Fitting an antibody to a bacterial helix-turn-helix domain

A surface that mixes exposed aromatic and aliphatic side chains with charged ones poses a chemical problem: a binder must cover the nonpolar parts without burying an unpaired charge. The target here, a bacterial helix-turn-helix domain-containing protein, offered such a surface to an antibody Fv. Every structure and every statement about binding below came from computation, not experiment.

Target sequence: MSVSENIEKWTNLKDVQEYLGVGRETLLQWISKRDMPAYKVGRRWMFKLSEVDEWIRSGGAADDTEKKGE

Starting Fv: VH: EVQLVESGGGVVQPGGSLRLSCAASGFTNTDLDMHWVRQAPGKGLEWVSVIILDISLTYYADSVKGRFSISRDDSKNSLYLQMNSLRTEDTALYYCAKELDDDDDDSSYLDSGMGVWGQGTTVTVSS VL: QSVLTQPPSASGTPGQRVTISCSGSSSFRGFIFVNWYQQLPGTAPKLLIYSDNNRHSGVPDRFSGSKSGTSASLAISGLQSEDEADYYCAALGIRGRKVFGGGTKLTVL

Predicted complex (target, then binder):
Amino acid sequence: MSVSENIEKWTNLKDVQEYLGVGRETLLQWISKRDMPAYKVGRRWMFKLSEVDEWIRSGGAADDTEKKGE
Amino acid sequence: EVQLVESGGGVVQPGGSLRLSCAASGFTNTDLDMHWVRQAPGKGLEWVSVIILDISLTYYADSVKGRFSISRDDSKNSLYLQMNSLRTEDTALYYCAKELDDDDDDSSYLDSGMGVWGQGTTVTVSS
Amino acid sequence: QSVLTQPPSASGTPGQRVTISCSGSSSFRGFIFVNWYQQLPGTAPKLLIYSDNNRHSGVPDRFSGSKSGTSASLAISGLQSEDEADYYCAALGIRGRKVFGGGTKLTVL
């Protein structure tokens, strides 16, 4: 299978909300405050899910207070 | 018809400050992103800054970060670039530009590009 | 060094077809929605092509854009003397930034 010939589809904000199970305001804060990978295309925020997944795996969404445990 | 007119350029010594203005006319949509782009004499285009109006975010080229500040006044339909701690390498023609506004309701098209440009205002930083 | 590479110059004679290339570096994740701008001498840039291959309003159909992988092209058919200008490709950067190529000076012989 020629995986390198496939073009990753663009994913809009609403679909990323469903994909991650989070609200719009959370995503906008992640874009602005936590460098979530996103692209501004005219009026829209668009995402590559592969980049979003990589950012998640690197701990980009994690709240530092989660480490306090007690 | 949308038009953009820059002003506020001039001659200033290194370390000085200038504030550029970009007045928009014929423009009724205030949620489209606006940019500053500069061009040093005999050189190419260099993106400087964007204001993302729907979430009030600003981003800057690394070469100007910490020294330049982009802002907008909706009541005056104007975009500003405050330039502090100017250096000789900031000498350039400064343009403001507005992102495309495509009123096509086909959501499968993703329009991206700076569709409206001003004439530019010249900034010269020399000792 | 721009992450978008253009030849510094190109030339043709009236009536010819000229192609200007734009290549993204292998590390540049934002080689998407390529734009082309024309800058006539002493004037502001003008958008020609947006989103890889769409002509902006008022642009003659002899201008066309294409993209394949990390390479994009602007083609000008039926070259005219008034096409002598600087041409810039541009692409989206992350979170609303823009990236320009170094520009190509087109001479009409």

Numbering is sequential along each chain. Antibody residues are marked VH or VL, and unmarked residues belong to the target. Each step was compared with the parent sequence, the best design up to that point.

The first step was VH p.Ser112Phe, at a CDR-H3 serine that grazed Val41. The edit was predicted to be neutral and was not kept. The phenylalanine made no lasting contact, so its bulk apparently added nothing.

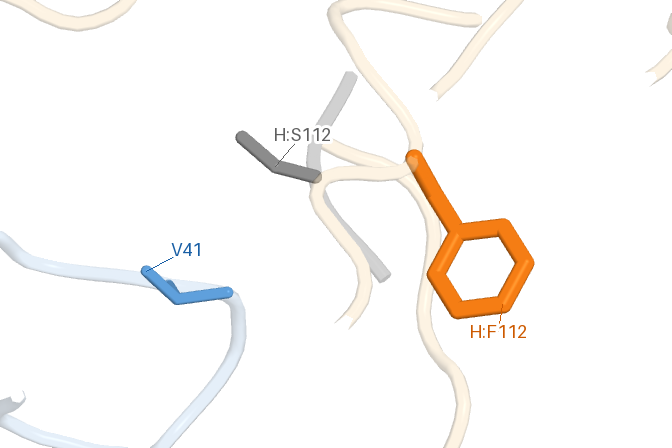
VH p.Ser112Phe near Val41, with the old side chain gray, the new one orange and target residues blue. Throughout, dashed lines are the polar contacts of just the one model drawn; the discussion ignores those that don't recur across predictions.

VL p.Ile32Asp replaced a CDR-L1 isoleucine lying against Trp10 and Tyr39. Computed binding went up, and the variant became the parent sequence. The aspartate gave up Tyr39 but stayed against Trp10 and hydrogen-bonded to it, while VL Arg29 gained a salt bridge to Glu51. A carboxylate can accept a bond from the indole NH, which probably contributed.

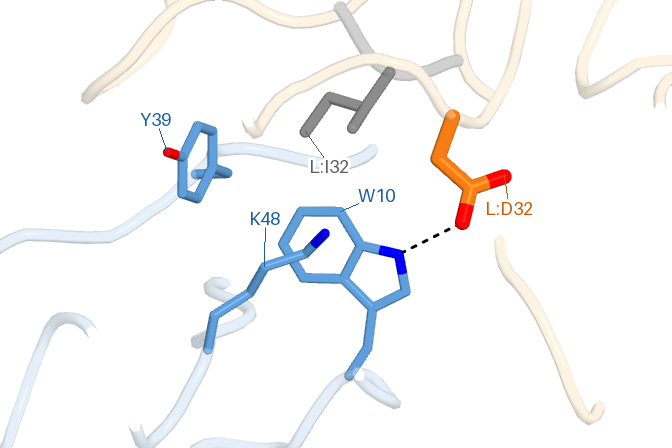
VL p.Ile32Asp with Trp10, Tyr39 and Lys48.

Next came VL p.Arg29Tyr + p.Arg95Lys. VL Arg29 bonded to Ser50 and Glu51; VL Arg95, in CDR-L3, touched Ile31 and Trp45, paired with Asp35 and bonded to nearby backbone. Predicted binding was weaker, and both edits were dropped. The tyrosine merely rested on Glu51, whereas the lysine kept its salt bridge with rearranged backbone bonds. Either change could have been responsible.

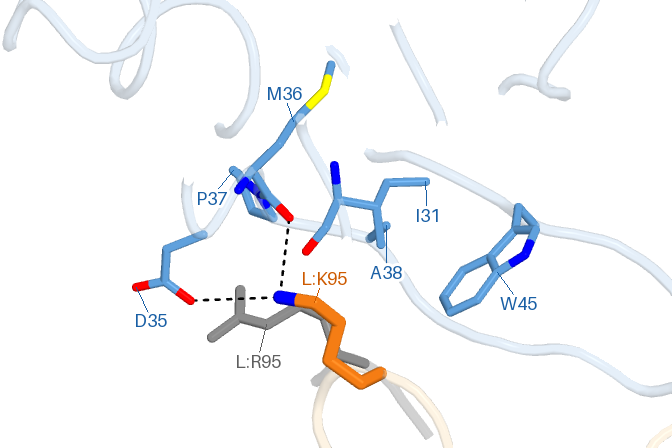
VL p.Arg95Lys with Ile31, Asp35, Met36 and Trp45.

VL p.Arg29Ile altered only the arginine that engaged Ser50 and Glu51. It scored below the parent sequence and was discarded. The isoleucine found no steady partner, and VL Arg95 lost Trp45. In this setting, polar bonds seemed to have been surrendered for nothing in return.

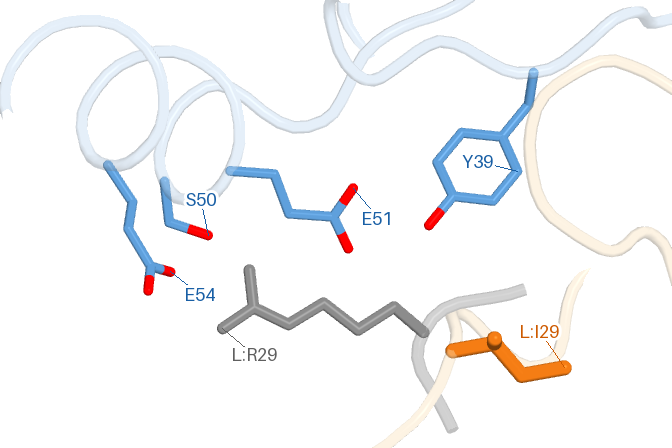
VL p.Arg29Ile with Tyr39, Ser50, Glu51 and Glu54.

VH p.Thr30Ser + p.Asp105Tyr changed two residues with no stable target contact. Computed binding held level, and the parent sequence stayed. Neither replacement engaged the target, which likely explained the indifference.

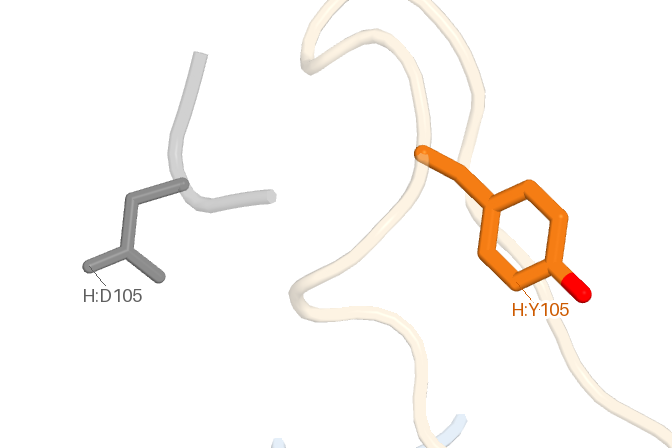
VH p.Asp105Tyr, with the old binder laid onto the new pose and no target residue close enough to draw.

In VH p.Ile55Met + VL p.Phe33Glu, the CDR-H2 isoleucine had covered Leu28 and Trp45, and the phenylalanine Trp10 and Val41. The calculation strongly disfavored the pair, which was rejected. No reliable pose emerged. Exchanging a ring for a charge on a nonpolar patch was a plausible cause, although the methionine could not be cleared.

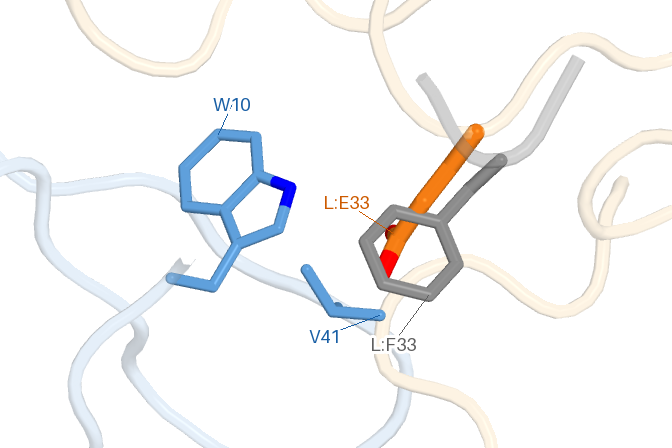
VL p.Phe33Glu with Trp10 and Val41, the variant laid onto the earlier design's pose.

VH p.Asp111Lys + VL p.Ile94Leu involved an aspartate that brushed Val41 and Gly42 and an isoleucine resting on Pro37 and Tyr39. Predicted binding was stronger, and both edits were carried forward. The lysine made a backbone-to-backbone hydrogen bond with Gly42, the leucine kept both nonpolar contacts, and VH Asp54 gained a salt bridge to Lys40. Better loop seating may have helped, but neither edit was tested alone.

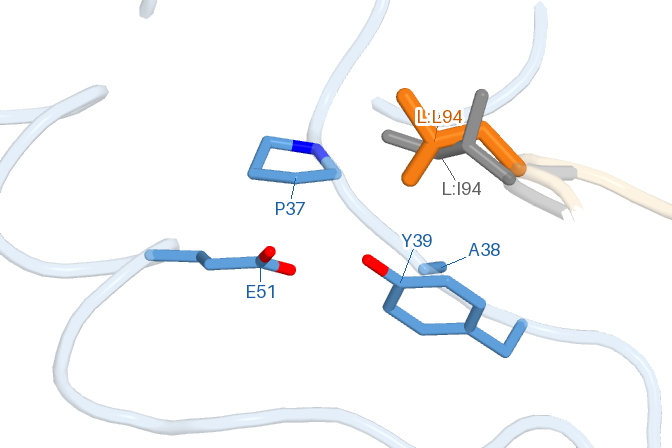
VL p.Ile94Leu with Pro37, Ala38 and Tyr39.

VL p.Leu92Arg replaced a CDR-L3 leucine that leaned on Tyr39. Computed binding went down sharply, so the leucine stayed. The arginine left Tyr39, touched Val41 and bonded to the Lys40 backbone. One hydrogen bond probably could not repay the cost of confining a charge among nonpolar groups.

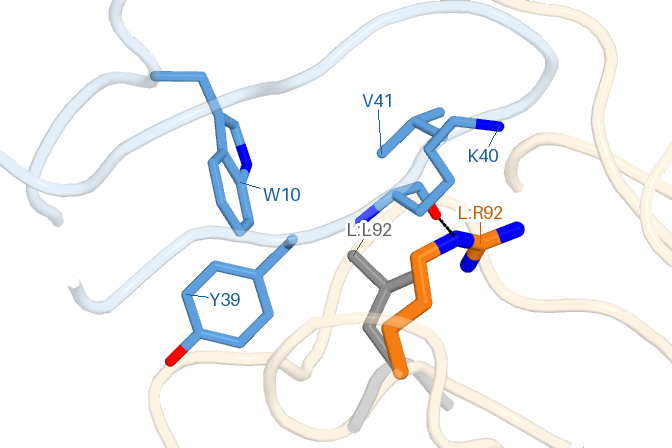
VL p.Leu92Arg with Trp10, Tyr39, Lys40 and Val41.

VL p.Phe33Tyr + p.Gly96Leu enlarged the ring on Trp10 and Val41 and a glycine that skimmed Lys40. The variant scored far below the parent sequence and was set aside. It could not be placed with confidence. The added hydroxyl may have fitted poorly, or the loop may have needed glycine's small size and flexibility.

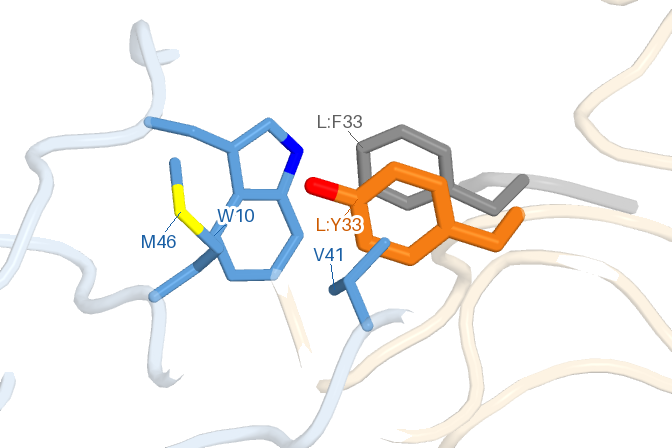
VL p.Phe33Tyr with Trp10, Val41 and Met46, the variant laid onto the earlier design's pose.

VH p.Leu57Ala + VL p.Arg29Ile removed a leucine lying on Ser32 and an arginine then paired with Glu51 and Glu54. The combination was predicted to be beneficial and became the parent sequence. The alanine scarcely reached Ser32, which VH Ile55 now contacted, and VL Ile29 settled against Tyr39 and Glu51. Since the same VL edit had been disfavored earlier, its effect apparently depended on the accompanying alanine or the intervening edits.

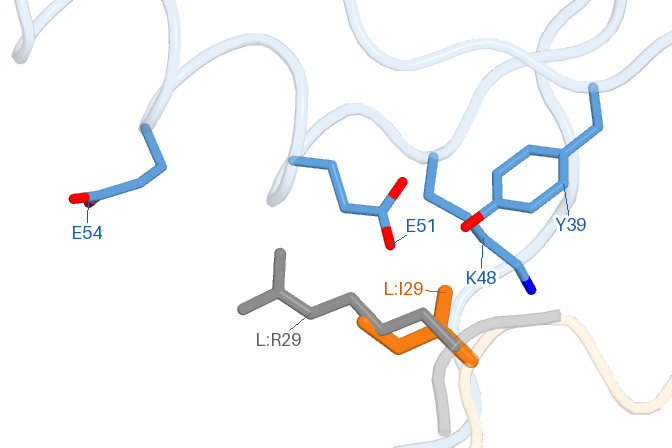
VL p.Arg29Ile with Tyr39, Lys48, Glu51 and Glu54.

VH p.Asp31Leu + VL p.Leu94Gly altered a CDR-H1 salt bridge to Arg43 and the leucine covering Pro37 and Tyr39. Predicted binding was weaker, and neither edit was retained. The new leucine had no steady contact, and the glycine only grazed Ala38 and Tyr39. Lost charge pairing, lost packing or both could account for this.

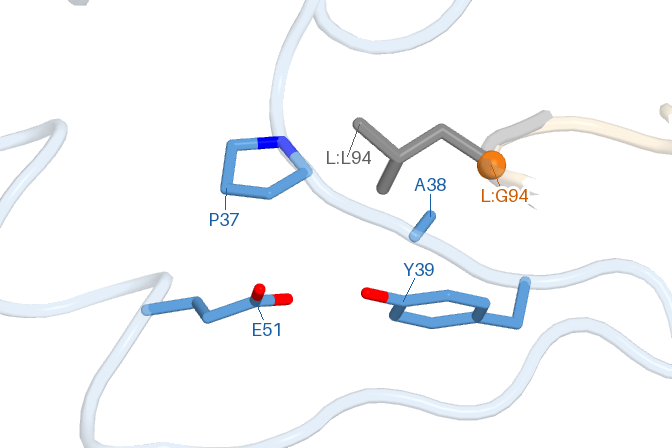
VL p.Leu94Gly with Pro37, Ala38 and Tyr39.

VH p.Leu110Val shortened a CDR-H3 side chain spanning Val41, Arg44 and Met46. It scored level with the parent sequence, which stood. Valine kept the first two contacts, suggesting that reaching Met46 mattered little.

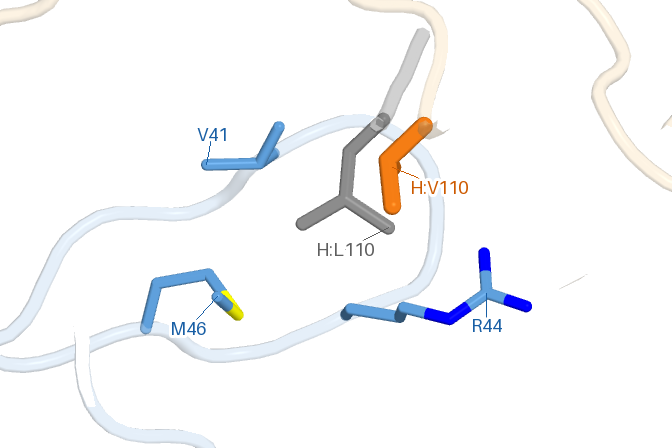
VH p.Leu110Val with Val41, Arg44 and Met46.

In VH p.Leu100Ile + VL p.Gly93Leu, the original leucine had no lasting contact and the glycine barely met Tyr39. The pair was predicted to be neutral and was not adopted. Both positions remained peripheral. Neighboring gains and losses, including a shift of VL Leu92 from Tyr39 to Val41, may have cancelled.

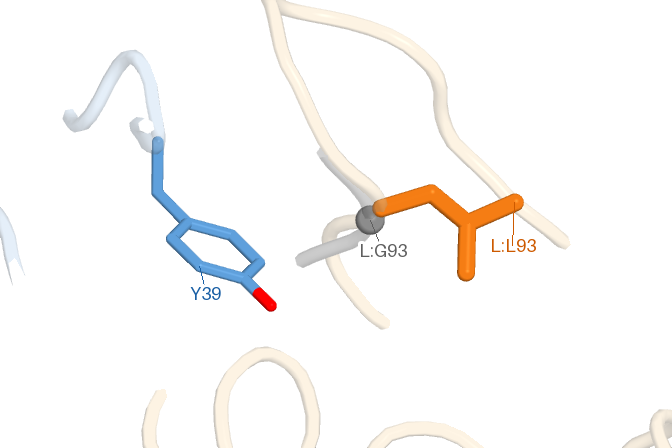
VL p.Gly93Leu beside Tyr39.

VH p.Asp54Glu + p.Ile55Phe enlarged an aspartate bonded to Lys40 and Trp45 and an isoleucine touching Leu28, Ser32 and Trp45. Computed binding went down, and the pair was dropped. Phenylalanine kept all three contacts, but glutamate lost both bonds. The longer acid was therefore the likelier cause, though the ring might have displaced it.

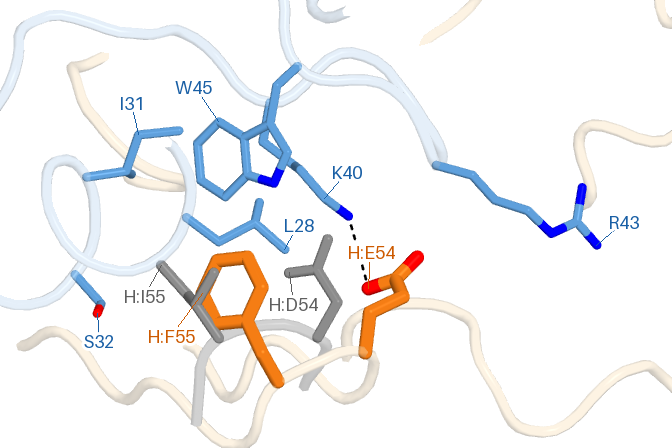
VH p.Asp54Glu + p.Ile55Phe with Leu28, Ser32, Lys40 and Trp45.

VH p.Leu110Ile + p.Ser112Ala revisited the leucine on Val41, Arg44 and Met46 and the serine, by then resting on Val41. Predicted binding was essentially unchanged, as the parent sequence remained. Both replacements held Val41, and the isoleucine also held Arg44. The Met46 contact and the Gly42 backbone bond were lost, perhaps offset by new packing from VH Ile52 and VL Leu92.

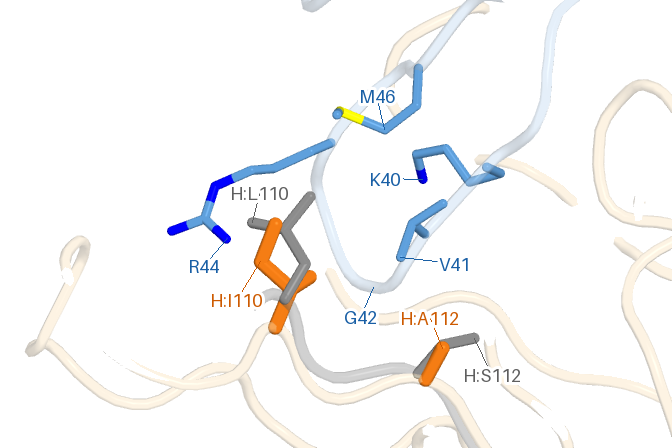
VH p.Leu110Ile + p.Ser112Ala with Val41, Gly42, Arg44 and Met46.

VH p.Ile52Arg + VL p.Gly93Pro changed an isoleucine against Trp45 and the glycine at the edge of Tyr39. The combination was predicted to be highly deleterious and was rejected. No trustworthy pose was found. Arginine may have been repelled by Lys40 and Arg43, or proline may have distorted CDR-L3.

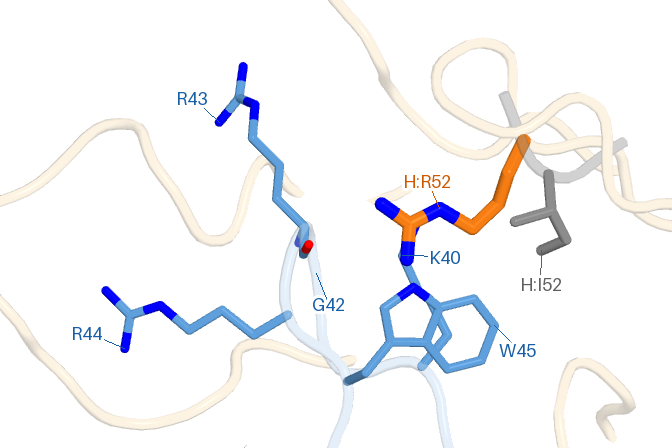
VH p.Ile52Arg with Lys40, Arg43 and Trp45, the variant laid onto the earlier design's pose.

VH p.Asp101Thr + VL p.Gly96His replaced another salt-bridge partner of Arg43 and the glycine near Lys40. Predicted binding was much weaker, and both edits were discarded. Threonine hardly reached Arg43. Histidine met Ala38 and Trp45, but VL Leu94 lost Pro37 and Tyr39, and VL Ile29 lost Glu51. Crowding of the loop may have compounded the missing charge pair.

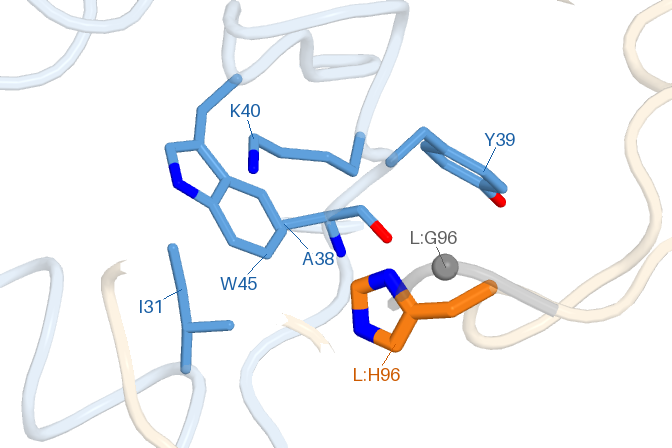
VL p.Gly96His with Ala38, Tyr39, Lys40 and Trp45.

VH p.Ile55Lys + p.Ser112Asn changed the isoleucine over Leu28, Ser32 and Trp45 and the serine on Val41. The calculation disfavored the pair, and it was not kept. Asparagine still touched Val41, but lysine made no steady contact, and VH Asp54 lost its bond to Trp45. Uncovering that largely nonpolar patch was the probable cost.

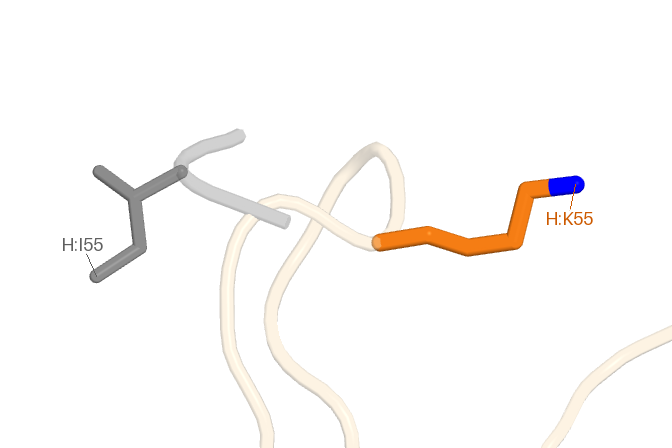
VH p.Ile55Lys, with the old binder laid onto the new pose and no target residue close enough to draw.

The best design overall carried VH p.Leu57Ala + p.Asp111Lys and VL p.Arg29Ile + p.Ile32Asp + p.Ile94Leu. Its predicted binding was far stronger than that of the starting Fv, and its interface was modelled with confidence.

Final Fv: VH: EVQLVESGGGVVQPGGSLRLSCAASGFTNTDLDMHWVRQAPGKGLEWVSVIILDISATYYADSVKGRFSISRDDSKNSLYLQMNSLRTEDTALYYCAKELDDDDDDSSYLKSGMGVWGQGTTVTVSS VL: QSVLTQPPSASGTPGQRVTISCSGSSSFIGFDFVNWYQQLPGTAPKLLIYSDNNRHSGVPDRFSGSKSGTSASLAISGLQSEDEADYYCAALGLRGRKVFGGGTKLTVL

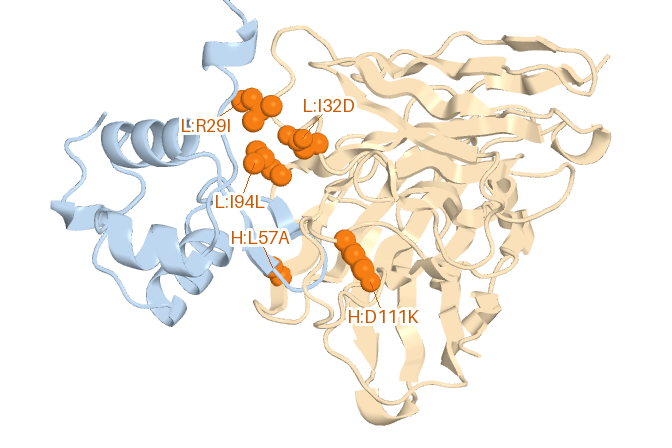
The whole final complex, with the target pale blue, the binder pale orange and side chains that differ from the start as orange spheres.

For this target, the predictions favored short acids around its basic residues: VH Asp31, Asp101 and Asp102 at Arg43, and VH Asp33 and Asp54 at Lys40. They favored nonpolar cover from VH Ile52 and Ile55 around Trp45 and Leu28, VL Phe33 on Trp10 and Val41, and VL Leu92 and Leu94 along Tyr39 and Pro37. Trp10 also suited a hydrogen-bond acceptor, VL Asp32, while VL Arg95 paired with Asp35 and gripped the adjoining backbone. VH positions 110 and 112 tolerated modest changes, and isoleucine at VL position 29 was favored only in the right context.

The predictions argued against placing charges on the nonpolar patches, removing or lengthening the paired aspartates, stripping the side chain from VL position 94, and enlarging VL Gly96. Among these warnings, only the one against arginine at VL position 92 rested on a single edit; the others were inferred from edits made in pairs.